Researcher: The target is a bacterial clan AA aspartic protease: MELQGRMDENGQMWLTVTVRGMRGETTIEAMVDSGFTWALALPISIAVPLGLELVDFRPAELADGTIRHFFAFAVTVVIGDREFPTVCLVTEAGTPLLGTLFMQSLGATLTARFAENAVTLSVPDA

The starting nanobody, numbered sequentially along its chain, is: QVQLVESGGGLVQAGGSLRLSCAASGSSLSILLAGWYRQAPGKQRELVAAIFSSGTAQYADSVKGRFTLSRDNAKNTVYLQMNSLKPEDTAVYYCNVKIDGGYWGQGTQVTVSS

Folding the sequences together gives this model.
Amino acid sequence: MELQGRMDENGQMWLTVTVRGMRGETTIEAMVDSGFTWALALPISIAVPLGLELVDFRPAELADGTIRHFFAFAVTVVIGDREFPTVCLVTEAGTPLLGTLFMQSLGATLTARFAENAVTLSVPDA
Amino acid sequence: QVQLVESGGGLVQAGGSLRLSCAASGSSLSILLAGWYRQAPGKQRELVAAIFSSGTAQYADSVKGRFTLSRDNAKNTVYLQMNSLKPEDTAVYYCNVKIDGGYWGQGTQVTVSS
């Protein structure tokens, strides 16, 4: 399975995914952030209408090595006809992020072709 | 460092049962999300069941009512009870756990003979 993304003028990589909560789903554009070690971050304006279930409060290490406690919410990421249950942080504001935990969970290969401004996410199958 | 130990696979006749287990060691944090995925020859790896630290579980439609996912937080272990097995359940079953990172098991073969 393969998902086409985009590369912006600053070389940032973006993927379009559908996220589903208990009350609904929405399609978002999320920035791929290899320094984000969780799966998904959503700003509150996107997260609240979805009706996400709180599932944990636990420590996580930030990129600078500091440890902060975060609320984790259950969410499902939908790509094509495939569903991927995962966890989400909710942020006050900002850009939705896809992190390394998401990529690891899928066994995904992220390919960036900077000369072509192209990004693909492939999830290997048989 | 986190290590996963999977067990419980094997050969079983249709209508039979197996119980898979996946034990995580090497972290003081409990499992945040655990799931079982399966891959039959020539097929994509698909979600079978997932359970969050809250106890909330989700199941693929093809296994609802037959498979039960449970967890033992004291042992950092997740169990998949597979009942009323069918030949189409034949696959390699992979445990995936999220603790402080994401970890995959080596896979265990489940073969259901007709």
């Amino acid at each position: 399975m393969e998902l086409q993304g985009r590369m912006d003028e600053n070389g940032q990589m973006w993927l379009t995914v559908t996220v589903r909560g208990m009350r609904g789903e929405t399609t978002i554009e999320a920035m791929v952030d290899s320094g984000f070690t969780w799966a998904l971050a959503l700003p509150i304006s996107i997260a609240v209408p979805l009706g996400l279930e709180l599932v944990d409060f636990r420590p996580a290490e930030l990129a600078d090595g500091t440890i902060r406690h975060f609320f984790a919410f259950a969410v499902t990421v939908v790509i094509g006809d495939r569903e991927f249950p995962t966890v989400c942080l909710v942020t006050e504001a900002g850009t939705p992020l896809l992190g390394t935990l998401f990529m690891q969970s899928l066994g995904a290969t992220l390919t960036a072709r900077f000369a072509e401004n192209a990004v693909t996410l492939s999830v290997p199958d048989a | 460092q986190v290590q996963l130990v999977e067990s419980g696979g094997g050969l079983v006749q249709a209508g039979g049962s197996l119980r898979l287990s996946c034990a995580a060691s090497g972290s003081s944090l409990s499992i945040l999300l655990a799931g079982w995925y399966r891959q039959a020859p020539g097929k994509q790896r698909e979600l079978v069941a997932a359970i969050f630290s809250s106890g909330t579980a989700q199941y693929a439609d093809s296994v609802k009512g037959r498979f039960t996912l449970s967890r033992d937080n004291a042992k950092n272990t997740v169990y998949l009870q597979m009942n009323s097995l069918k030949p189409e359940d034949t696959a390699v079953y992979y445990c995936n756990v999220k603790i402080d990172g994401g970890y995959w098991g080596q896979g265990t073969q489940v073969t259901v003979s007709s």

Modeller: All structures and binding effects here are computed estimates, not measurements.

Researcher: What do Ser54Gly and Thr56Val in CDR2 do, together with Gly101Arg in CDR3?

Modeller: Predicted affinity falls, and no reliable pose emerges. Ser54 rests against target Val55, Thr56 hydrogen-bonds to target Glu53, and Gly101 only grazes the target. Valine cannot make that bond, though any of the replacements could be responsible. The starting design remains the running best.

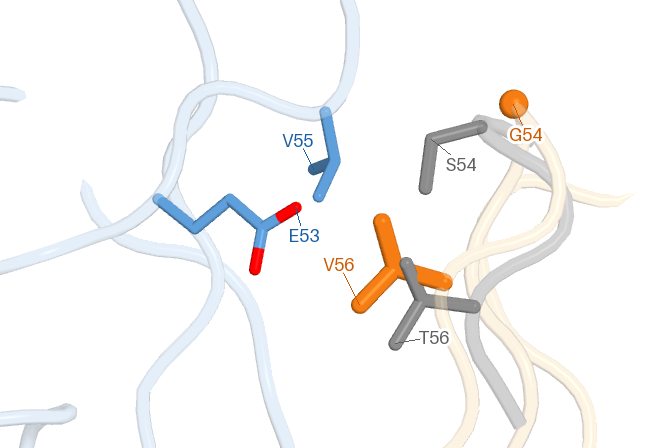
Thr56Val and Ser54Gly beside target Glu53 and Val55, with old side chains gray, new ones orange and target residues blue. In every panel, a dashed line is a polar contact in that particular model; the discussion ignores those that don't recur across predictions.

Researcher: How about Ser30Arg in CDR1, with Phe52Tyr and Gln58Phe in CDR2?

Modeller: Predicted affinity rises, making this the running best. Arg30 trades a hydrogen bond to target Arg58 for a salt bridge with target Asp56, while its backbone still bonds to Arg58. Tyr52 keeps the ring against target Val55, Ala74 and Val87 and adds a hydrogen bond to Thr86's backbone. Phe58 finds no lasting contact. Either new interaction may help.

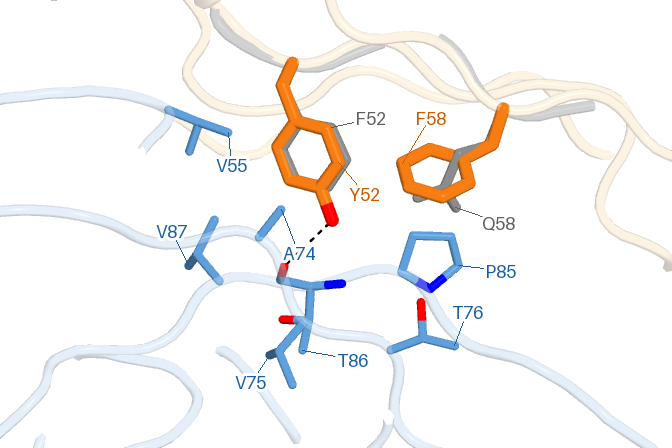
Phe52Tyr and Gln58Phe near target Val55, Ala74, Pro85, Thr86 and Val87.

Researcher: And Leu32Arg in CDR1 with Tyr52Gln?

Modeller: Predicted affinity falls sharply, leaving the pose uncertain. Leu32 lies against target Trp38, Asp56, Arg58, Ala72 and Val87, sharing that valine with Tyr52. Polar replacements probably suit this largely nonpolar patch poorly, and Arg32 would bring positive charge near target Arg58.

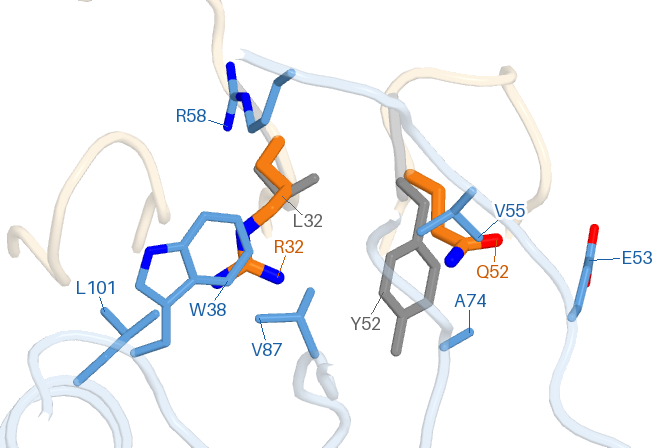
Tyr52Gln and Leu32Arg, overlaid on the earlier pose, near target Trp38, Val55, Arg58 and Val87.

Researcher: What about Leu32Ile, Thr56His and, in CDR3, Gly102Asp?

Modeller: This candidate's predicted affinity falls. Ile32 gains target Val55 but loses Trp38, Arg58 and Ala72, and binder Leu29 leaves target Pro59. His56 preserves the bond to target Glu53. Asp102 touches target Gln104 without glycine's backbone hydrogen bond. Lost packing and the lost bond are both plausible causes.

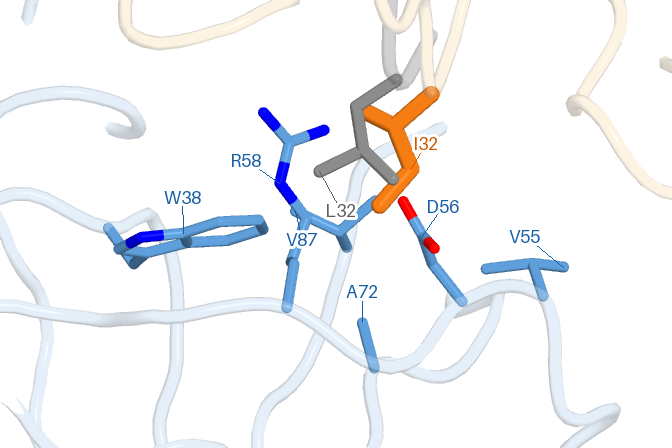
Leu32Ile among target Trp38, Val55, Asp56, Arg58, Ala72 and Val87.

Researcher: Suppose we make Leu33Tyr in CDR1 and Ala50Tyr in CDR2?

Modeller: There is a large fall in predicted affinity, with no dependable pose. Both original residues touch target Pro85, and Leu33 also meets Thr86. Two bulky rings may overcrowd that stretch of strand.

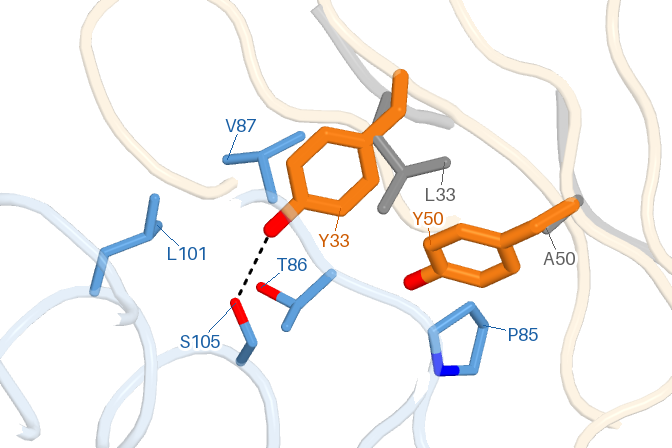
Leu33Tyr and Ala50Tyr near target Pro85, Thr86 and Val87.

Researcher: How does Leu29Ile in CDR1 fare with Ser54Pro?

Modeller: Predicted affinity falls steeply, and the binder's placement is unclear. Leu29 leans on target Pro59, and Ser54 on target Val55. Proline restricts the backbone and might distort CDR2, while isoleucine's earlier branch might fit less well.

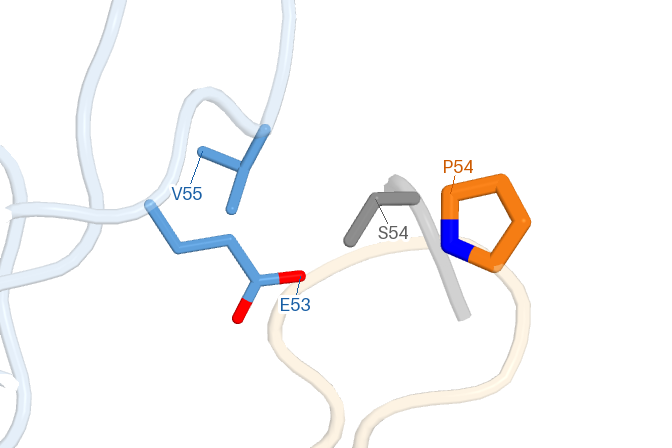
Ser54Pro, overlaid on the earlier pose, beside target Glu53 and Val55.

Researcher: What follows from Arg30Gln with Lys98Ile in CDR3?

Modeller: Predicted affinity rises, and both replacements enter the running best. Gln30 gives up the salt bridge but retains the backbone bond to target Arg58. Ile98 meets the same target helix residues as lysine, Leu101 and Ser105, and an uncharged side chain plausibly suits the leucine better. Framework Gln39 also gains a bond to target Asp125's backbone.

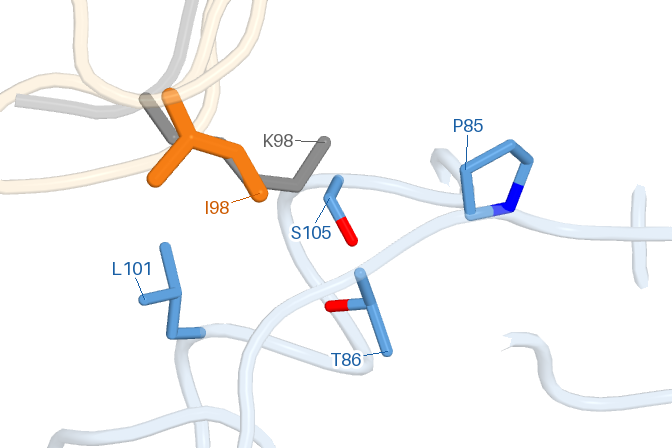
Lys98Ile near target Pro85, Thr86, Leu101 and Ser105.

Researcher: And Leu33Gln alone?

Modeller: With this replacement predicted affinity rises, so it is carried forward. Where leucine packed against target Pro85 and Thr86, glutamine hydrogen-bonds to Pro85's backbone, probably satisfying an exposed carbonyl. Binder Leu32 gains target Val55, and framework Tyr37 touches and bonds to target Ser105. Meanwhile binder Gln39 leaves target Asp125 and Ala126, and binder Ala50 leaves Pro85.

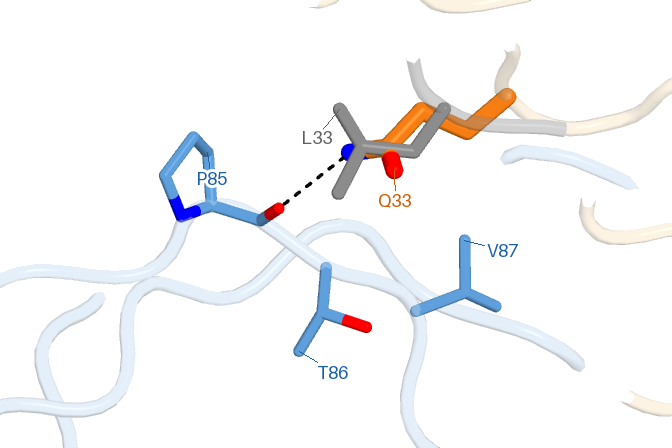
Leu33Gln beside target Pro85, Thr86 and Val87.

Researcher: What does Gly101Asp do?

Modeller: Predicted affinity falls a long way. Glycine brushes target Thr37 and Trp38, and aspartate brushes only Thr37. Next door, binder Gly102 loses the backbone bond it now makes to Thr37, and Tyr52 leaves target Pro85, although Leu32 and Ser53 gain contacts. Glycine may allow the loop shape that the Thr37 bond requires.

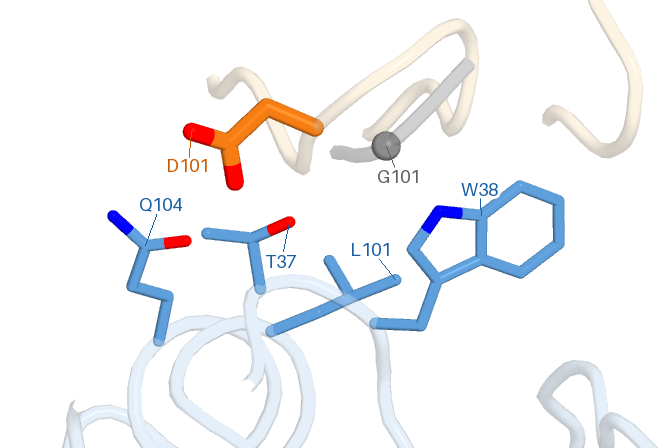
Gly101Asp near target Thr37, Trp38, Leu101 and Gln104.

Researcher: How about Leu32Tyr with Gly102His?

Modeller: A steep fall in predicted affinity follows, without a trustworthy pose. Tyrosine may be too large for leucine's place among target Trp38, Val55 and Val87, and histidine may disturb the backbone pairing with target Thr37.

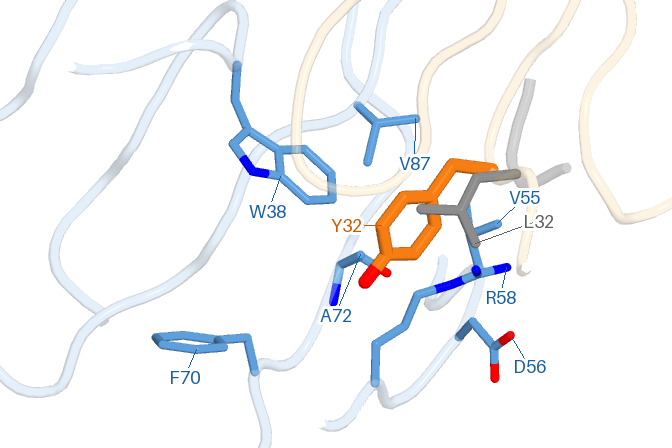
Leu32Tyr, overlaid on the earlier pose, near target Trp38, Val55, Arg58 and Val87.

Researcher: And Leu32Trp, Tyr52Val and, in CDR3, Ile99Met?

Modeller: Predicted affinity falls heavily, and the pose is unresolved. Tryptophan is much bulkier than Leu32, while valine lacks the ring and hydroxyl that Tyr52 presents to target Ala74 and Pro85 through Val87. Ile99 only skims target Trp38 and Arg58, so the other two replacements seem likelier causes.

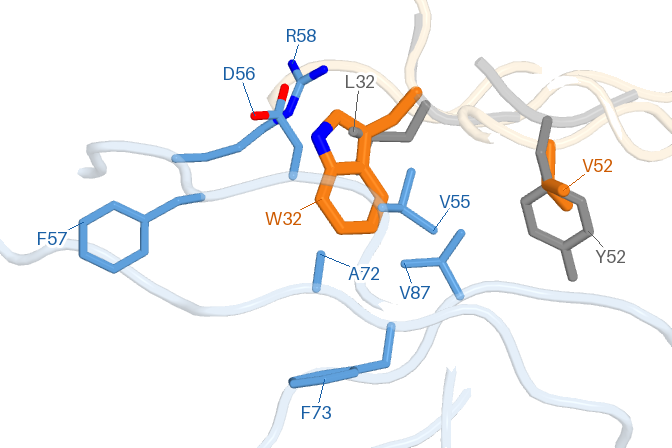
Leu32Trp and Tyr52Val, overlaid on the earlier pose, near target Val55, Arg58, Ala72 and Val87.

Researcher: What happens with Leu29Pro and Gly102Glu?

Modeller: Predicted affinity falls markedly, with no clear docking position. Leu29 now rests on target Arg58, and Gly102 pairs with target Thr37. Adding proline or removing glycine narrows a backbone's options, so either loop might lose its fit.

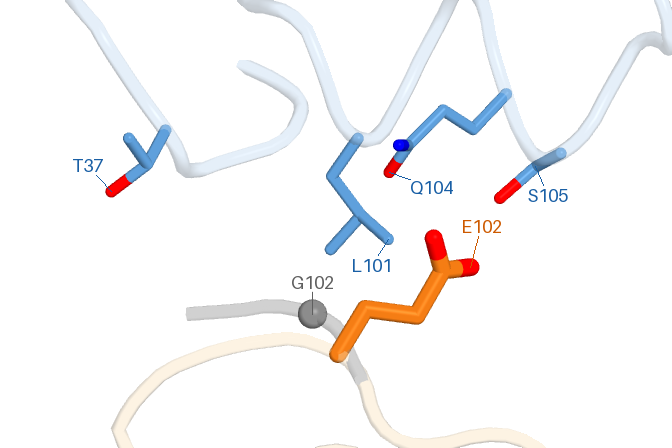
Gly102Glu near target Thr37, Leu101, Gln104 and Ser105.

Researcher: What of Leu32Phe, Tyr52Arg and Gly102Lys?

Modeller: The fall in predicted affinity is large, and no pose is convincing. These replacements enlarge the side chain at target Trp38, put a charge where Tyr52 covers target Val87, and remove the glycine at target Thr37. Their effects cannot be separated.

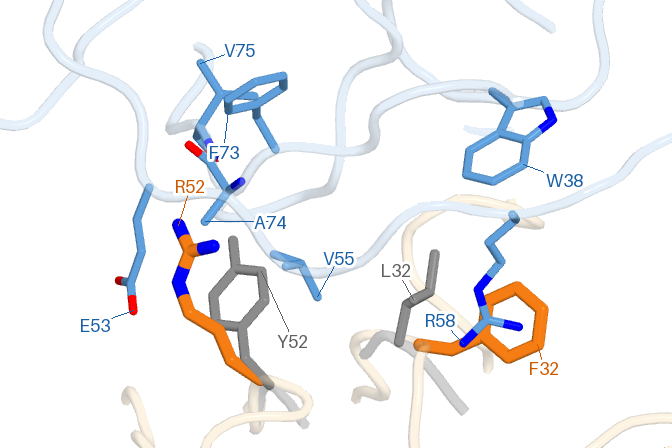
Leu32Phe and Tyr52Arg, overlaid on the earlier pose, near target Trp38, Val55, Arg58 and Ala74.

Researcher: And Leu32Phe with Ile98Val?

Modeller: Predicted affinity falls sharply, leaving the placement in doubt. Ile98 now touches target Trp38, Val87 and Leu101, sharing the first two with Leu32. Enlarging one side chain while shortening the other may spoil their joint fit despite keeping both hydrophobic.

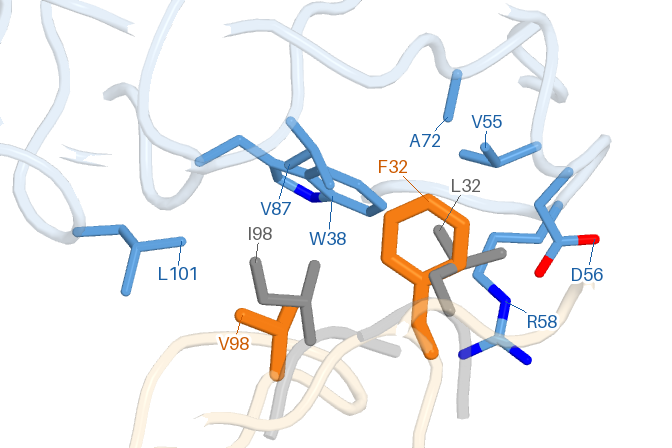
Leu32Phe and Ile98Val near target Trp38, Val55, Val87 and Leu101.

Researcher: How does Phe58Lys do alone?

Modeller: Predicted affinity falls substantially. Phe58 has come to rest on target Pro85, whereas lysine hardly reaches target Thr76 and Glu83. The pose shifts: binder Ser53 and Ser54 gain backbone contacts on target Val55, but Leu32 loses that valine and Tyr37 loses target Ser105. Ring packing against proline probably steadies the binder.

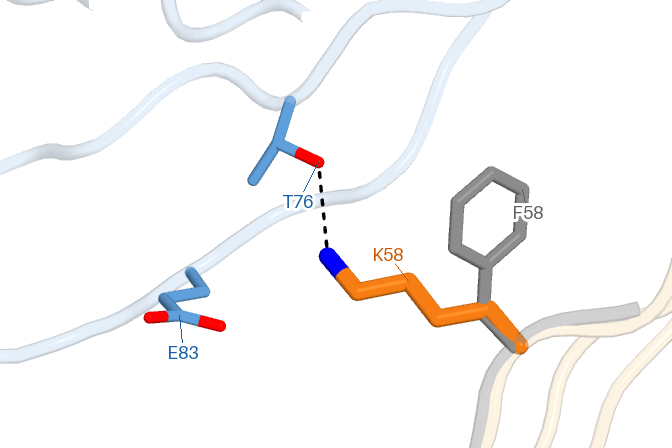
Phe58Lys near target Thr76 and Glu83, with the old binder overlaid on the new pose.

Researcher: What about Gln30Glu with Phe58Trp?

Modeller: Predicted affinity rises, and this becomes the running best. Glu30 keeps the backbone bond to target Arg58, and Trp58 stays on target Pro85. The unchanged contacts do not explain the gain, though a broader ring or a negative charge near arginine could contribute.

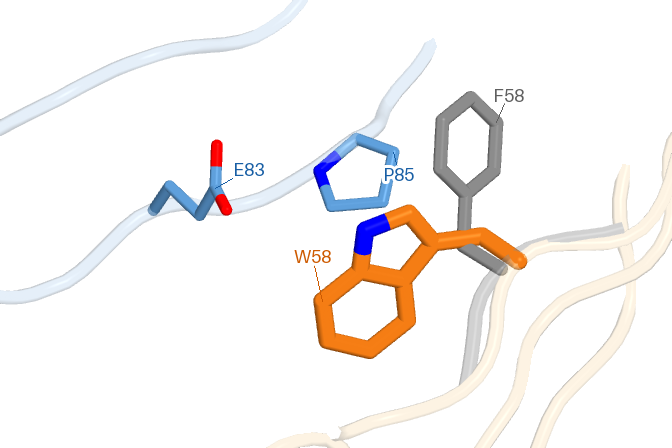
Gln30Glu's accompanying replacement, Phe58Trp, beside target Glu83 and Pro85.

Researcher: Which design is best overall?

Modeller: That last candidate, with a confidently modelled interface and predicted affinity far above the start. It carries Ser30Glu, Leu33Gln, Phe52Tyr, Gln58Trp and Lys98Ile: QVQLVESGGGLVQAGGSLRLSCAASGSSLEILQAGWYRQAPGKQRELVAAIYSSGTAWYADSVKGRFTLSRDNAKNTVYLQMNSLKPEDTAVYYCNVIIDGGYWGQGTQVTVSS

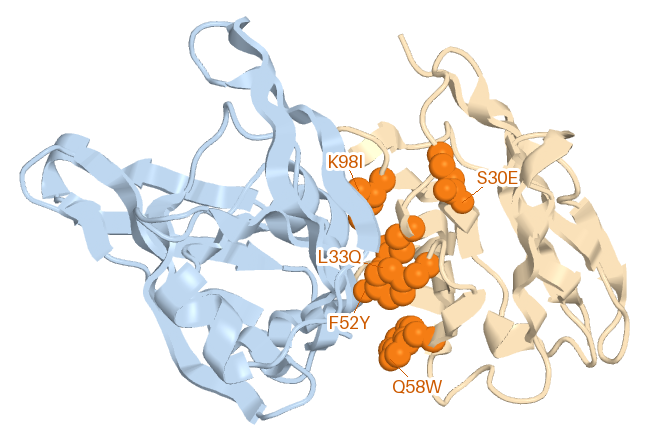
The final complex, target pale blue and binder pale orange, with side chains that differ from the start as orange spheres.

Researcher: What does this target want from a binder?

Modeller: The predictions favor closely fitted nonpolar side chains surrounded by backbone hydrogen bonds. Binder Leu32 and Ile98 share target Trp38 and Val87. Tyr52 covers target Val55 and Ala74 while bonding to Thr86. Target Pro85 favors an aromatic at binder position 58 and a hydrogen-bonding glutamine at 33. Position 30 bonds to target Arg58 through its backbone and accepts varied side chains. CDR3's backbone engages target Thr37, Trp38 and Arg58, while framework Tyr37 and Trp104 meet the helix at Ser105, and Gln44 and Arg45 hold target Arg82.

The clearest replacements to avoid are Gly101Asp and lysine at binder position 58, each of which lowers predicted affinity alone. The predictions also disfavor replacing Leu32, Tyr52 or Gly102, paired tyrosines at 33 and 50, and proline at 29 or 54, though that evidence comes only from combined replacements.